# Designing a minibinder for a DUF302 protein

The target is a DUF302 domain-containing protein from Thermoanaerobacterium.

Target sequence: MGLDITKEVAYSFAEAVEKVKEALKGVGFGILVEIDMKDTIKKKIGKDMMNYVILGACNPTYAYEVLNIDPEVGLLLPCNVIVYEKSDGSVVVSAIDPLKALPSNDEKLSKIAEEVADKLKKAIDVL

Starting binder: SDDGLSDEERREVYRRAIDRALEENVRQVAIALQRGAFKDPEVKRLFDQAFDLFQELERIQAEAGDRREFQRVLRELQRVQREFRRAIQ

A model of the two together, with the target as the first chain:
């Protein structure tokens, strides 16, 4: 069972990374963190791997609201969105689905997670 | 407050307005991506300007802030969105 909102896209890896950032900004999510995993792994342990980027997307208002309800939600922040290139050259964009990631018994948290999931889905859908 | 709304009611009204503006923004971004329009620096500038205005609206919403200030920022966002739409033609 996936914790994700996933799409194969018809862009090159480099294009997909840039387009996903624009799509996320389009739904109100800025990028707080960008990790180039291929570069990181090469530098740290000298190994080659596929093109792979992790983006930490954040809407500060939603983040503030959820942390005021339950500070443990910070374990799920920021919302990770990944872009990677498969061996056949196809490119995948995948965002965490916060509705599936919450253990959730709190109705306010679930409502916010639903709004966030909807926005992340809309962002990925335009790619 | 001068609009007769509780803070919670005002925040909800602002949230709905922000979400409507985001729906319009999503449609414009989809077009811009399909056309490769983000290569144009003017398109990027307008898009970044719109993003900053969204963040300001969200700050006012979170504070249950002044309605006249919220409406002023919303009108500026709408103006920037019209310019963005024109620029991605």
């Amino acid at each position: 069972m996936g914790l994700d909102i996933t799409k194969e896209v018809a862009y090159s890896f480099a294009e997909a990374v840039e387009k996903v950032k624009e799509a996320l900004k389009g739904v109100g999510f800025g990028i707080l963190v960008e990790i180039d995993m291929k570069d990181t792994i090469k530098k740290k342990i000298g190994k080659d791997m596929m093109n792979y980027v992790i983006l930490g997307a954040c809407n500060p208002t939603y983040a503030y609201e959820v942390l005021n309800i339950d500070p443990e939600v910070g374990l799920l922040l920021p919302c990770n969105v990944i872009v990677y290139e498969k061996s056949d050259g196809s490119v995948v964009v995948s965002a965490i689905d916060p509705l599936k990631a919450l253990p959730s018994n709190d109705e306010k948290l679930s409502k916010i997670a639903e709004e966030v999931a909807d926005k992340l889905k809309k962002a990925i859908d335009v790619l | 407050s001068d609009d007769g709304l509780s803070d919670e009611e005002r925040r909800e009204v602002y949230r709905r307005a922000i979400d409507r503006a985001l729906e319009e923004n999503v449609r414009q971004v989809a077009i811009a991506l399909q056309r490769g329009a983000f290569k144009d620096p003017e398109v990027k500038r307008l898009f970044d300007q719109a993003f900053d205005l969204f963040q300001e609206l969200e700050r006012i919403q979170a504070e249950a802030g002044d309605r006249r200030e919220f409406q002023r920022v919303l009108r500026e966002l709408q103006r920037v969105q019209r310019e963005f739409r024109r620029a991605i033609q």

Every structure and outcome here is a computed prediction, and none comes from an experiment.

## Salt bridges and the second helix

Problem: What happens when the starting binder takes E23W/D48N, one change in each of its first two helices?

Solution: The modelled interface deteriorates sharply. Binder Glu23 and Asp48 form salt bridges with target Lys122 and Lys25, respectively. With both charges gone, the binder cannot be placed reliably, so the starting design remains the current lead.

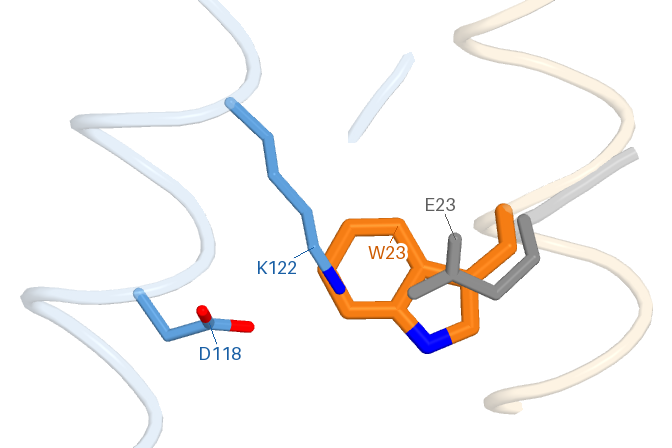
E23W overlaid on the earlier pose near target Asp118 and Lys122, with the old side chain gray, the new one orange and target residues blue. Throughout, dashed lines are the polar contacts of just the one model drawn; the text counts only contacts that most of the models share.

Problem: How does A62F, in the second helix, fare?

Solution: Predicted binding is improved. The alanine only grazes target Thr61, whereas phenylalanine rests against target Thr61, Tyr64 and Glu65. The ring probably covers surface that a methyl group cannot reach. This variant becomes the current lead.

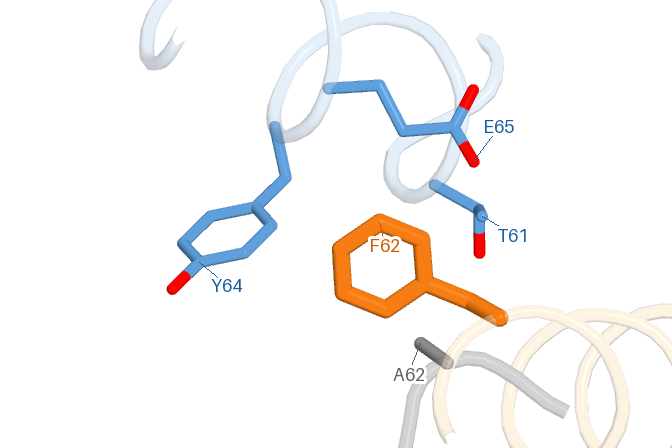
A62F beside target Thr61, Tyr64 and Glu65.

Problem: What about K44S/Q55F, along the same helix?

Solution: The predicted effect is strongly negative. Binder Phe55 lies against target Pro60 and Thr61, where glutamine only brushes the proline, but serine loses the salt bridge from binder Lys44 to target Glu22. The new packing may not repay that loss, though neither change is tested alone.

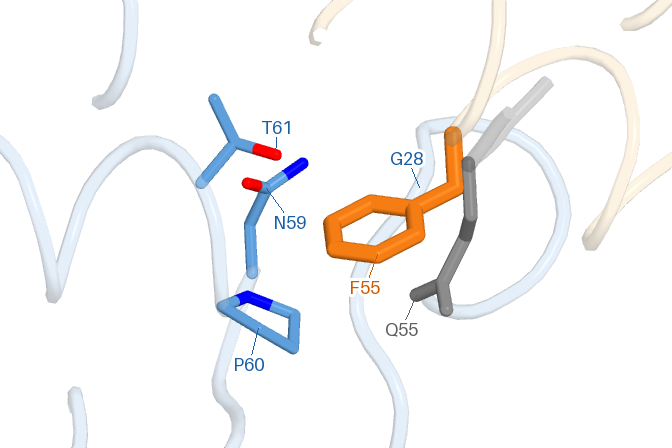
Q55F with target Gly28, Asn59, Pro60 and Thr61.

## Around the target's glycines

Problem: Suppose each helix gets a slightly larger side chain, with N25Q/F51Y. What follows?

Solution: The pair is predicted to be very damaging. Binder Asn25 hydrogen-bonds to the backbone of target Gly26, which the longer glutamine hardly meets. Binder Phe51 covers target Lys25, Gly28, Phe29 and Gly30, while tyrosine keeps only the first two.

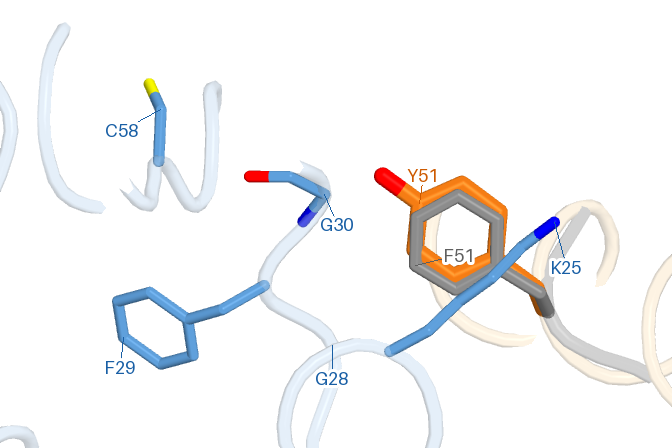
F51Y, one of the paired changes, near target Lys25, Gly28, Phe29 and Gly30.

Problem: And what does F51Y do by itself?

Solution: Predicted binding is essentially unchanged, and the current lead keeps Phe51. Tyrosine still sits against target Lys25 and Gly28 and adds a hydrogen bond to the target's Gly30 backbone, while binder Glu58 loses its packing with target Thr61. The previous loss therefore seems to come from N25Q, alone or in combination, perhaps because a backbone hydrogen bond demands an exact reach.

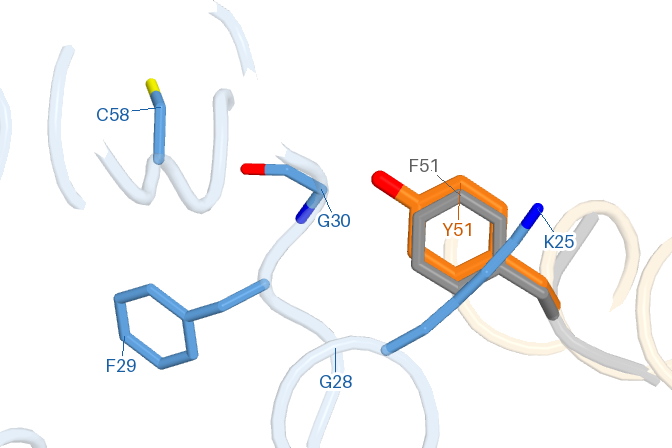
F51Y among target Lys25, Gly28, Phe29, Gly30 and Cys58.

## The binder's loop and its flanking helices

Problem: How does the first helix respond to the added bulk of A30L/L33W?

Solution: Predicted binding is reduced. Binder Leu30 meets target Val126, as alanine does. Binder Trp33 spreads over target Lys19, Ala23, Val126 and Leu127 and hydrogen-bonds to target Glu22, but lacks leucine's backbone hydrogen bond to that lysine. Binder Glu58 also slips off target Thr61, so the bulk may shift how the binder sits.

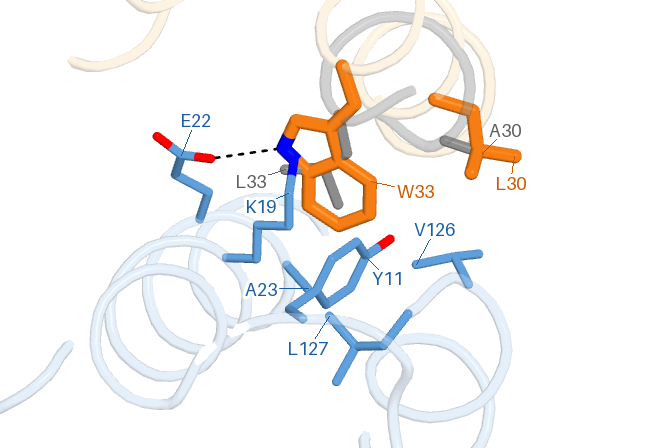
A30L/L33W facing target Lys19, Glu22, Ala23, Val126 and Leu127.

Problem: What comes of L33V/F47R, which shortens a first-helix side chain and adds a charge to the second helix?

Solution: The modelled interface deteriorates badly. Binder Val33 preserves leucine's contacts with target Lys19. Binder Phe47 lies across target Glu22, Lys25 and Gly26; arginine pairs with the glutamate but brings positive charge close to the lysine, which loses its salt bridge to binder Asp48. That disturbance is a plausible cause, although the valine may contribute.

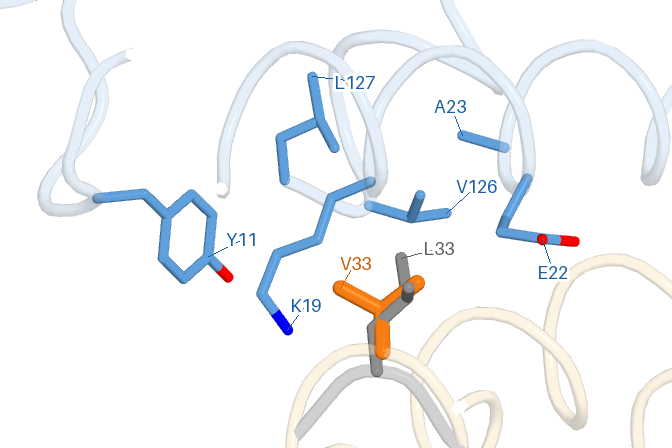
L33V near target Lys19, Glu22, Ala23 and Val126.

Problem: What is the effect of F38A, in the binder's loop?

Solution: This single change is predicted to be very harmful. Binder Phe38 leans on target Glu22, and with alanine no dependable binding arrangement emerges. The ring may both cover the glutamate's carbon chain and hold the loop in shape.

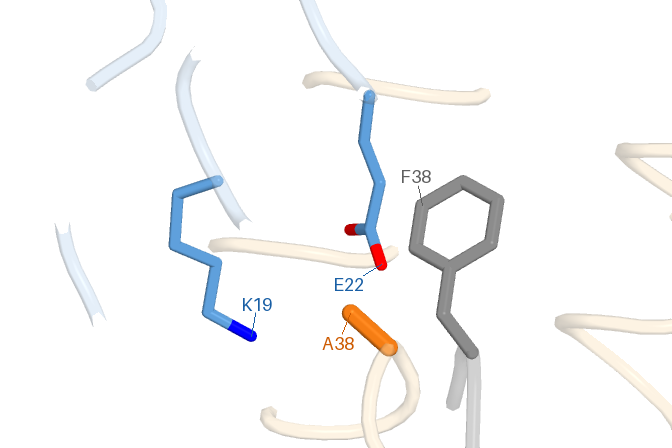
F38A beside target Lys19 and Glu22.

Problem: Where does E23D/G36N, in the first helix and the loop, take the design?

Solution: The predicted effect is positive, and both changes join the current lead. Binder Asp23 keeps the salt bridge to target Lys122 with a shorter side chain. Binder Asn36 just reaches target Lys19, where glycine has no lasting contact, while binder Glu58 stops packing against target Thr61. These small differences do not clearly explain the gain.

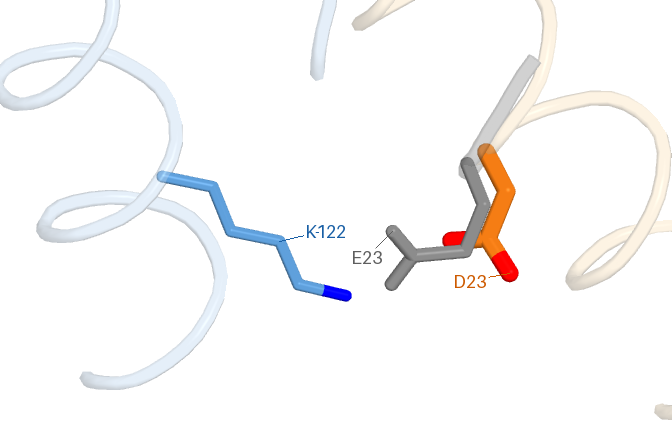
E23D opposite target Lys122.

Problem: What if F47L swaps a second-helix ring for a branched side chain?

Solution: The modelled interface deteriorates, and the change is set aside. Leucine stays against target Glu22 and Lys25 but misses target Gly26, and binder Phe62 loses its packing with target Thr61. In this setting, the smaller side chain may fill the site less well.

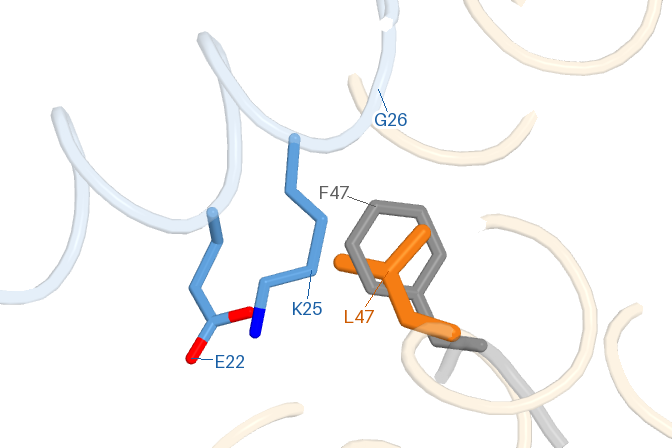
F47L against target Glu22, Lys25 and Gly26.

Problem: How does Q28Y/F47L, the same swap with a first-helix change, turn out?

Solution: The combination is predicted to be advantageous and becomes the current lead. Binder Leu47 again meets target Glu22 and Lys25, and neither glutamine nor tyrosine at binder position 28 holds a target contact. Yet binder Gln55 gains hydrogen bonds with target Gly28, Asn59 and Thr61, while binder Leu22 leaves target Lys119 and binder Phe62 leaves target Tyr64. Only Q28Y separates this trial from the previous one, so it appears to help indirectly, perhaps by adjusting how the helices sit.

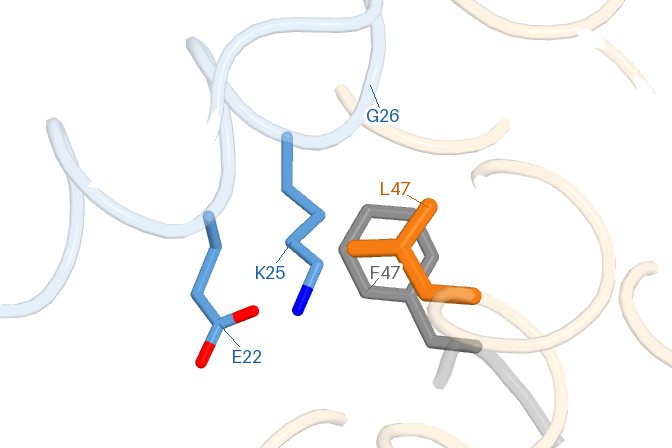
F47L, one of the paired changes, with target Glu22, Lys25 and Gly26.

Problem: What should we expect from N36Q/L47K, in the loop and second helix?

Solution: Predicted binding is greatly reduced. In the current lead, binder Asn36 hydrogen-bonds to target Lys19, which glutamine merely skims. Binder Lys47 retains leucine's packing and pairs with target Glu22, but sits close to target Lys25. Repulsion there, the lost hydrogen bond or both may be responsible, even though binder Leu22 regains target Lys119.

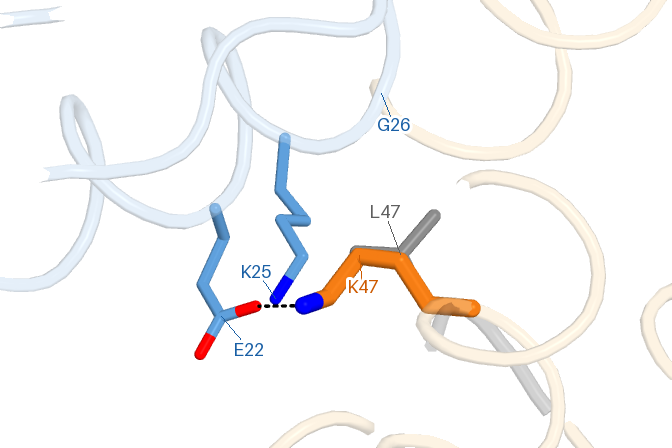
L47K near target Glu22, Lys25 and Gly26.

## Charges and packing along both helices

Problem: What does D48W/E58A do in the second helix?

Solution: It is predicted to be severely damaging, leaving no trustworthy placement of the binder. Binder Asp48 normally pairs with target Lys25. Binder Glu58 pairs with target Lys119, hydrogen-bonds to target Asn59 and rests on target Thr61 and Tyr62. Neither replacement can form a salt bridge, which likely matters beside these lysines.

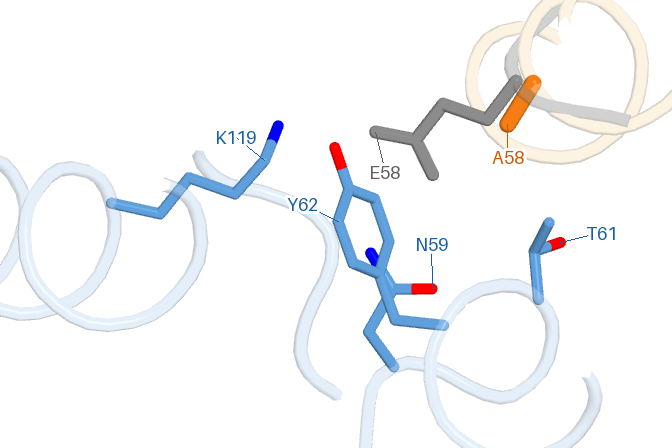
E58A overlaid on the earlier pose, with target Asn59, Thr61, Tyr62 and Lys119.

Problem: And D48P/F51V, about one helical turn apart?

Solution: The predicted effect is strongly negative, and the binder's position becomes uncertain. Proline removes the charge that pairs with target Lys25 and tends to distort helices. Valine is probably too small to replace the ring lying over target Lys25, Gly28 and Phe29. Either could account for the result.

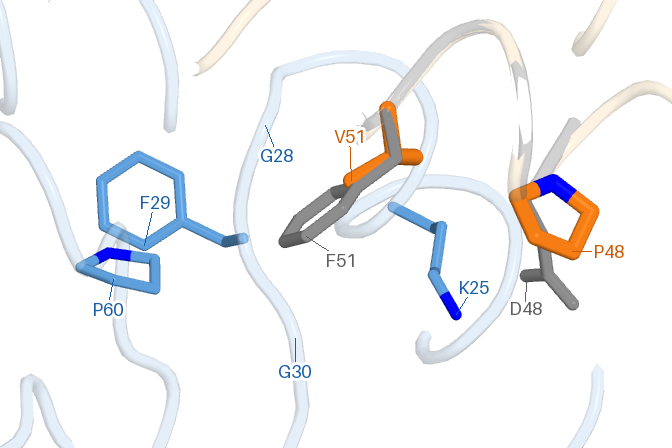
D48P/F51V overlaid on the earlier pose, near target Lys25, Gly28, Phe29 and Gly30.

Problem: How does the first helix take D23E/N25S, which leaves its charge as it is?

Solution: The modelled interface deteriorates so far that no convincing arrangement remains. Binder Asp23 pairs with target Lys122, as glutamate does in earlier designs. Suspicion therefore leans toward serine, which may be too short for asparagine's hydrogen bond to the target's Gly26 backbone, but this trial cannot separate the changes.

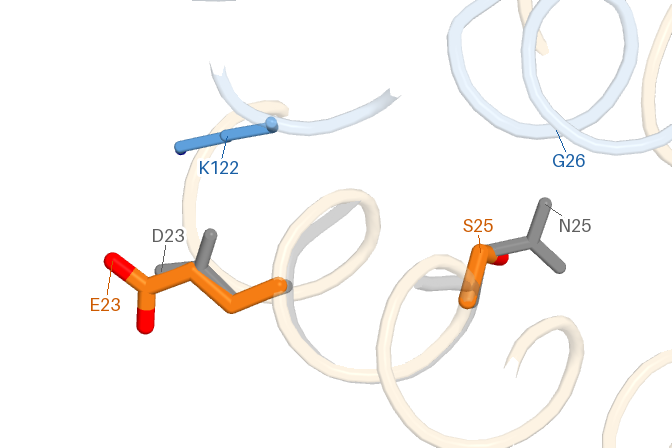
D23E/N25S overlaid on the earlier pose, with target Gly26 and Lys122.

Problem: What happens when R15K exchanges one positive residue for another in the first helix?

Solution: The change is predicted to be tolerated, with no clear gain, and is not carried forward. Arginine sits near the like charge of target Lys111, whereas lysine settles against target Glu115, and binder Leu22 regains target Lys119. These contacts seem to count for little on balance.

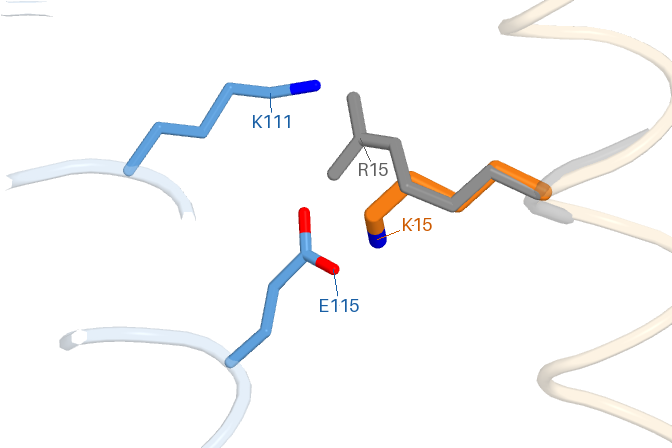
R15K with target Lys111 and Glu115.

Problem: What if R15E/F51L reverses that charge and also replaces a second-helix ring?

Solution: Predicted binding is much reduced. Binder Glu15 trades one like-charged neighbour, target Lys111, for another, target Glu115. Binder Leu51 keeps target Lys25 and Gly28 but loses target Phe29. Binder Lys44 also loses its bridge to target Glu22, and binder Gln55 drops hydrogen bonds to target Asn59 and Thr61, suggesting a shift along the second helix.

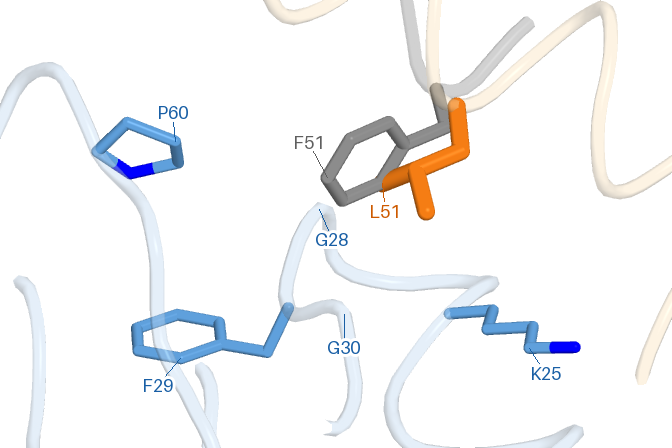
F51L near target Lys25, Gly28, Phe29 and Gly30.

Problem: How do the two new second-helix charges of L47E/F62K fare?

Solution: Together they are predicted to be highly harmful. Binder Glu47 still touches target Lys25 but puts negative charge beside target Glu22. Binder Lys62 pairs with target Glu65 and keeps target Thr61, yet gives up the ring's packing with target Tyr62 and Ile112. Binder Gln55 loses hydrogen bonds too. The new salt bridge seems a poor trade.

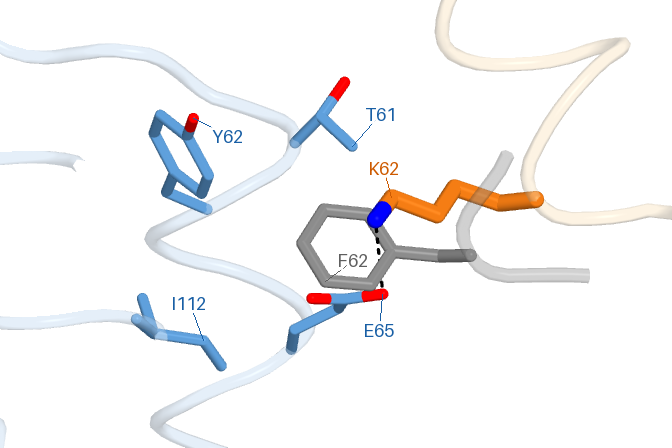
F62K among target Thr61, Tyr62, Glu65 and Ile112.

Problem: What results from L22S/D23N, at adjacent first-helix positions?

Solution: The modelled interface deteriorates markedly. Binder Leu22 rests on target Val27, whereas serine only grazes target Lys119. Binder Asn23 turns the salt bridge with target Lys122 into a hydrogen bond. Binder Leu33 and Gln55 also lose hydrogen bonds, so the loosening may spread across the interface.

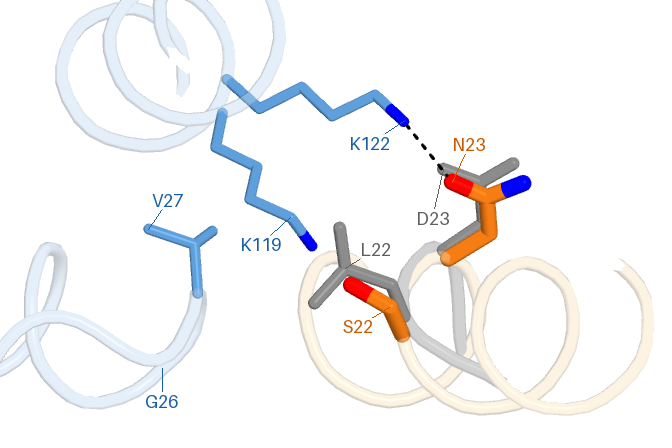
L22S/D23N with target Gly26, Val27, Lys119 and Lys122.

## The whole interface

The best design carries E23D/Q28Y/G36N/F47L/A62F. Its predicted binding is greatly improved over the start, and its interface is modelled with confidence.

Final binder: SDDGLSDEERREVYRRAIDRALDENVRYVAIALQRNAFKDPEVKRLLDQAFDLFQELERIQFEAGDRREFQRVLRELQRVQREFRRAIQ

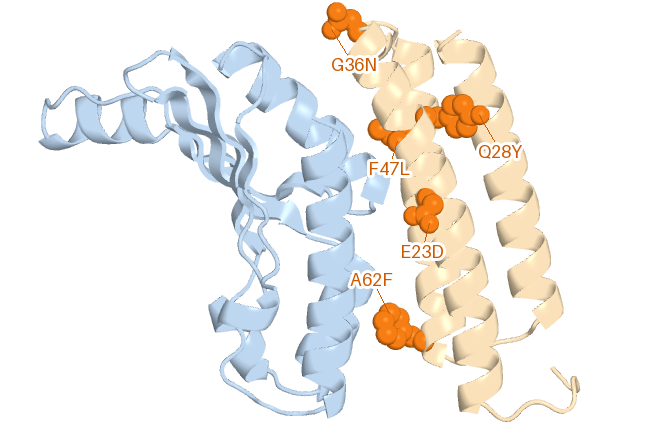
The final complex, with the target pale blue, the binder pale orange and side chains that differ from the start as orange spheres.

The predictions favor acidic residues at binder positions 23, 48 and 58, facing target Lys122, Lys25 and Lys119, and binder Lys44 opposite target Glu22. They favor aromatic rings at binder positions 38, 51 and 62, with tyrosine tolerated at 51, and modest nonpolar side chains at 22, 30 and 33. Binder Asn25 and Gln55 supply hydrogen bonds to the target's backbone, and binder Asn36 reaches target Lys19. Binder position 47 suits phenylalanine, or leucine when accompanied by binder Tyr28.

Many of these preferences rest on paired changes and remain inferences. With that caution, the predictions argue against removing the salt bridges, shrinking the rings, altering the length of binder Asn25 or enlarging binder positions 30 and 33 together. They also disfavor a charge at binder position 47, where either sign finds a like-charged neighbour in target Glu22 or Lys25.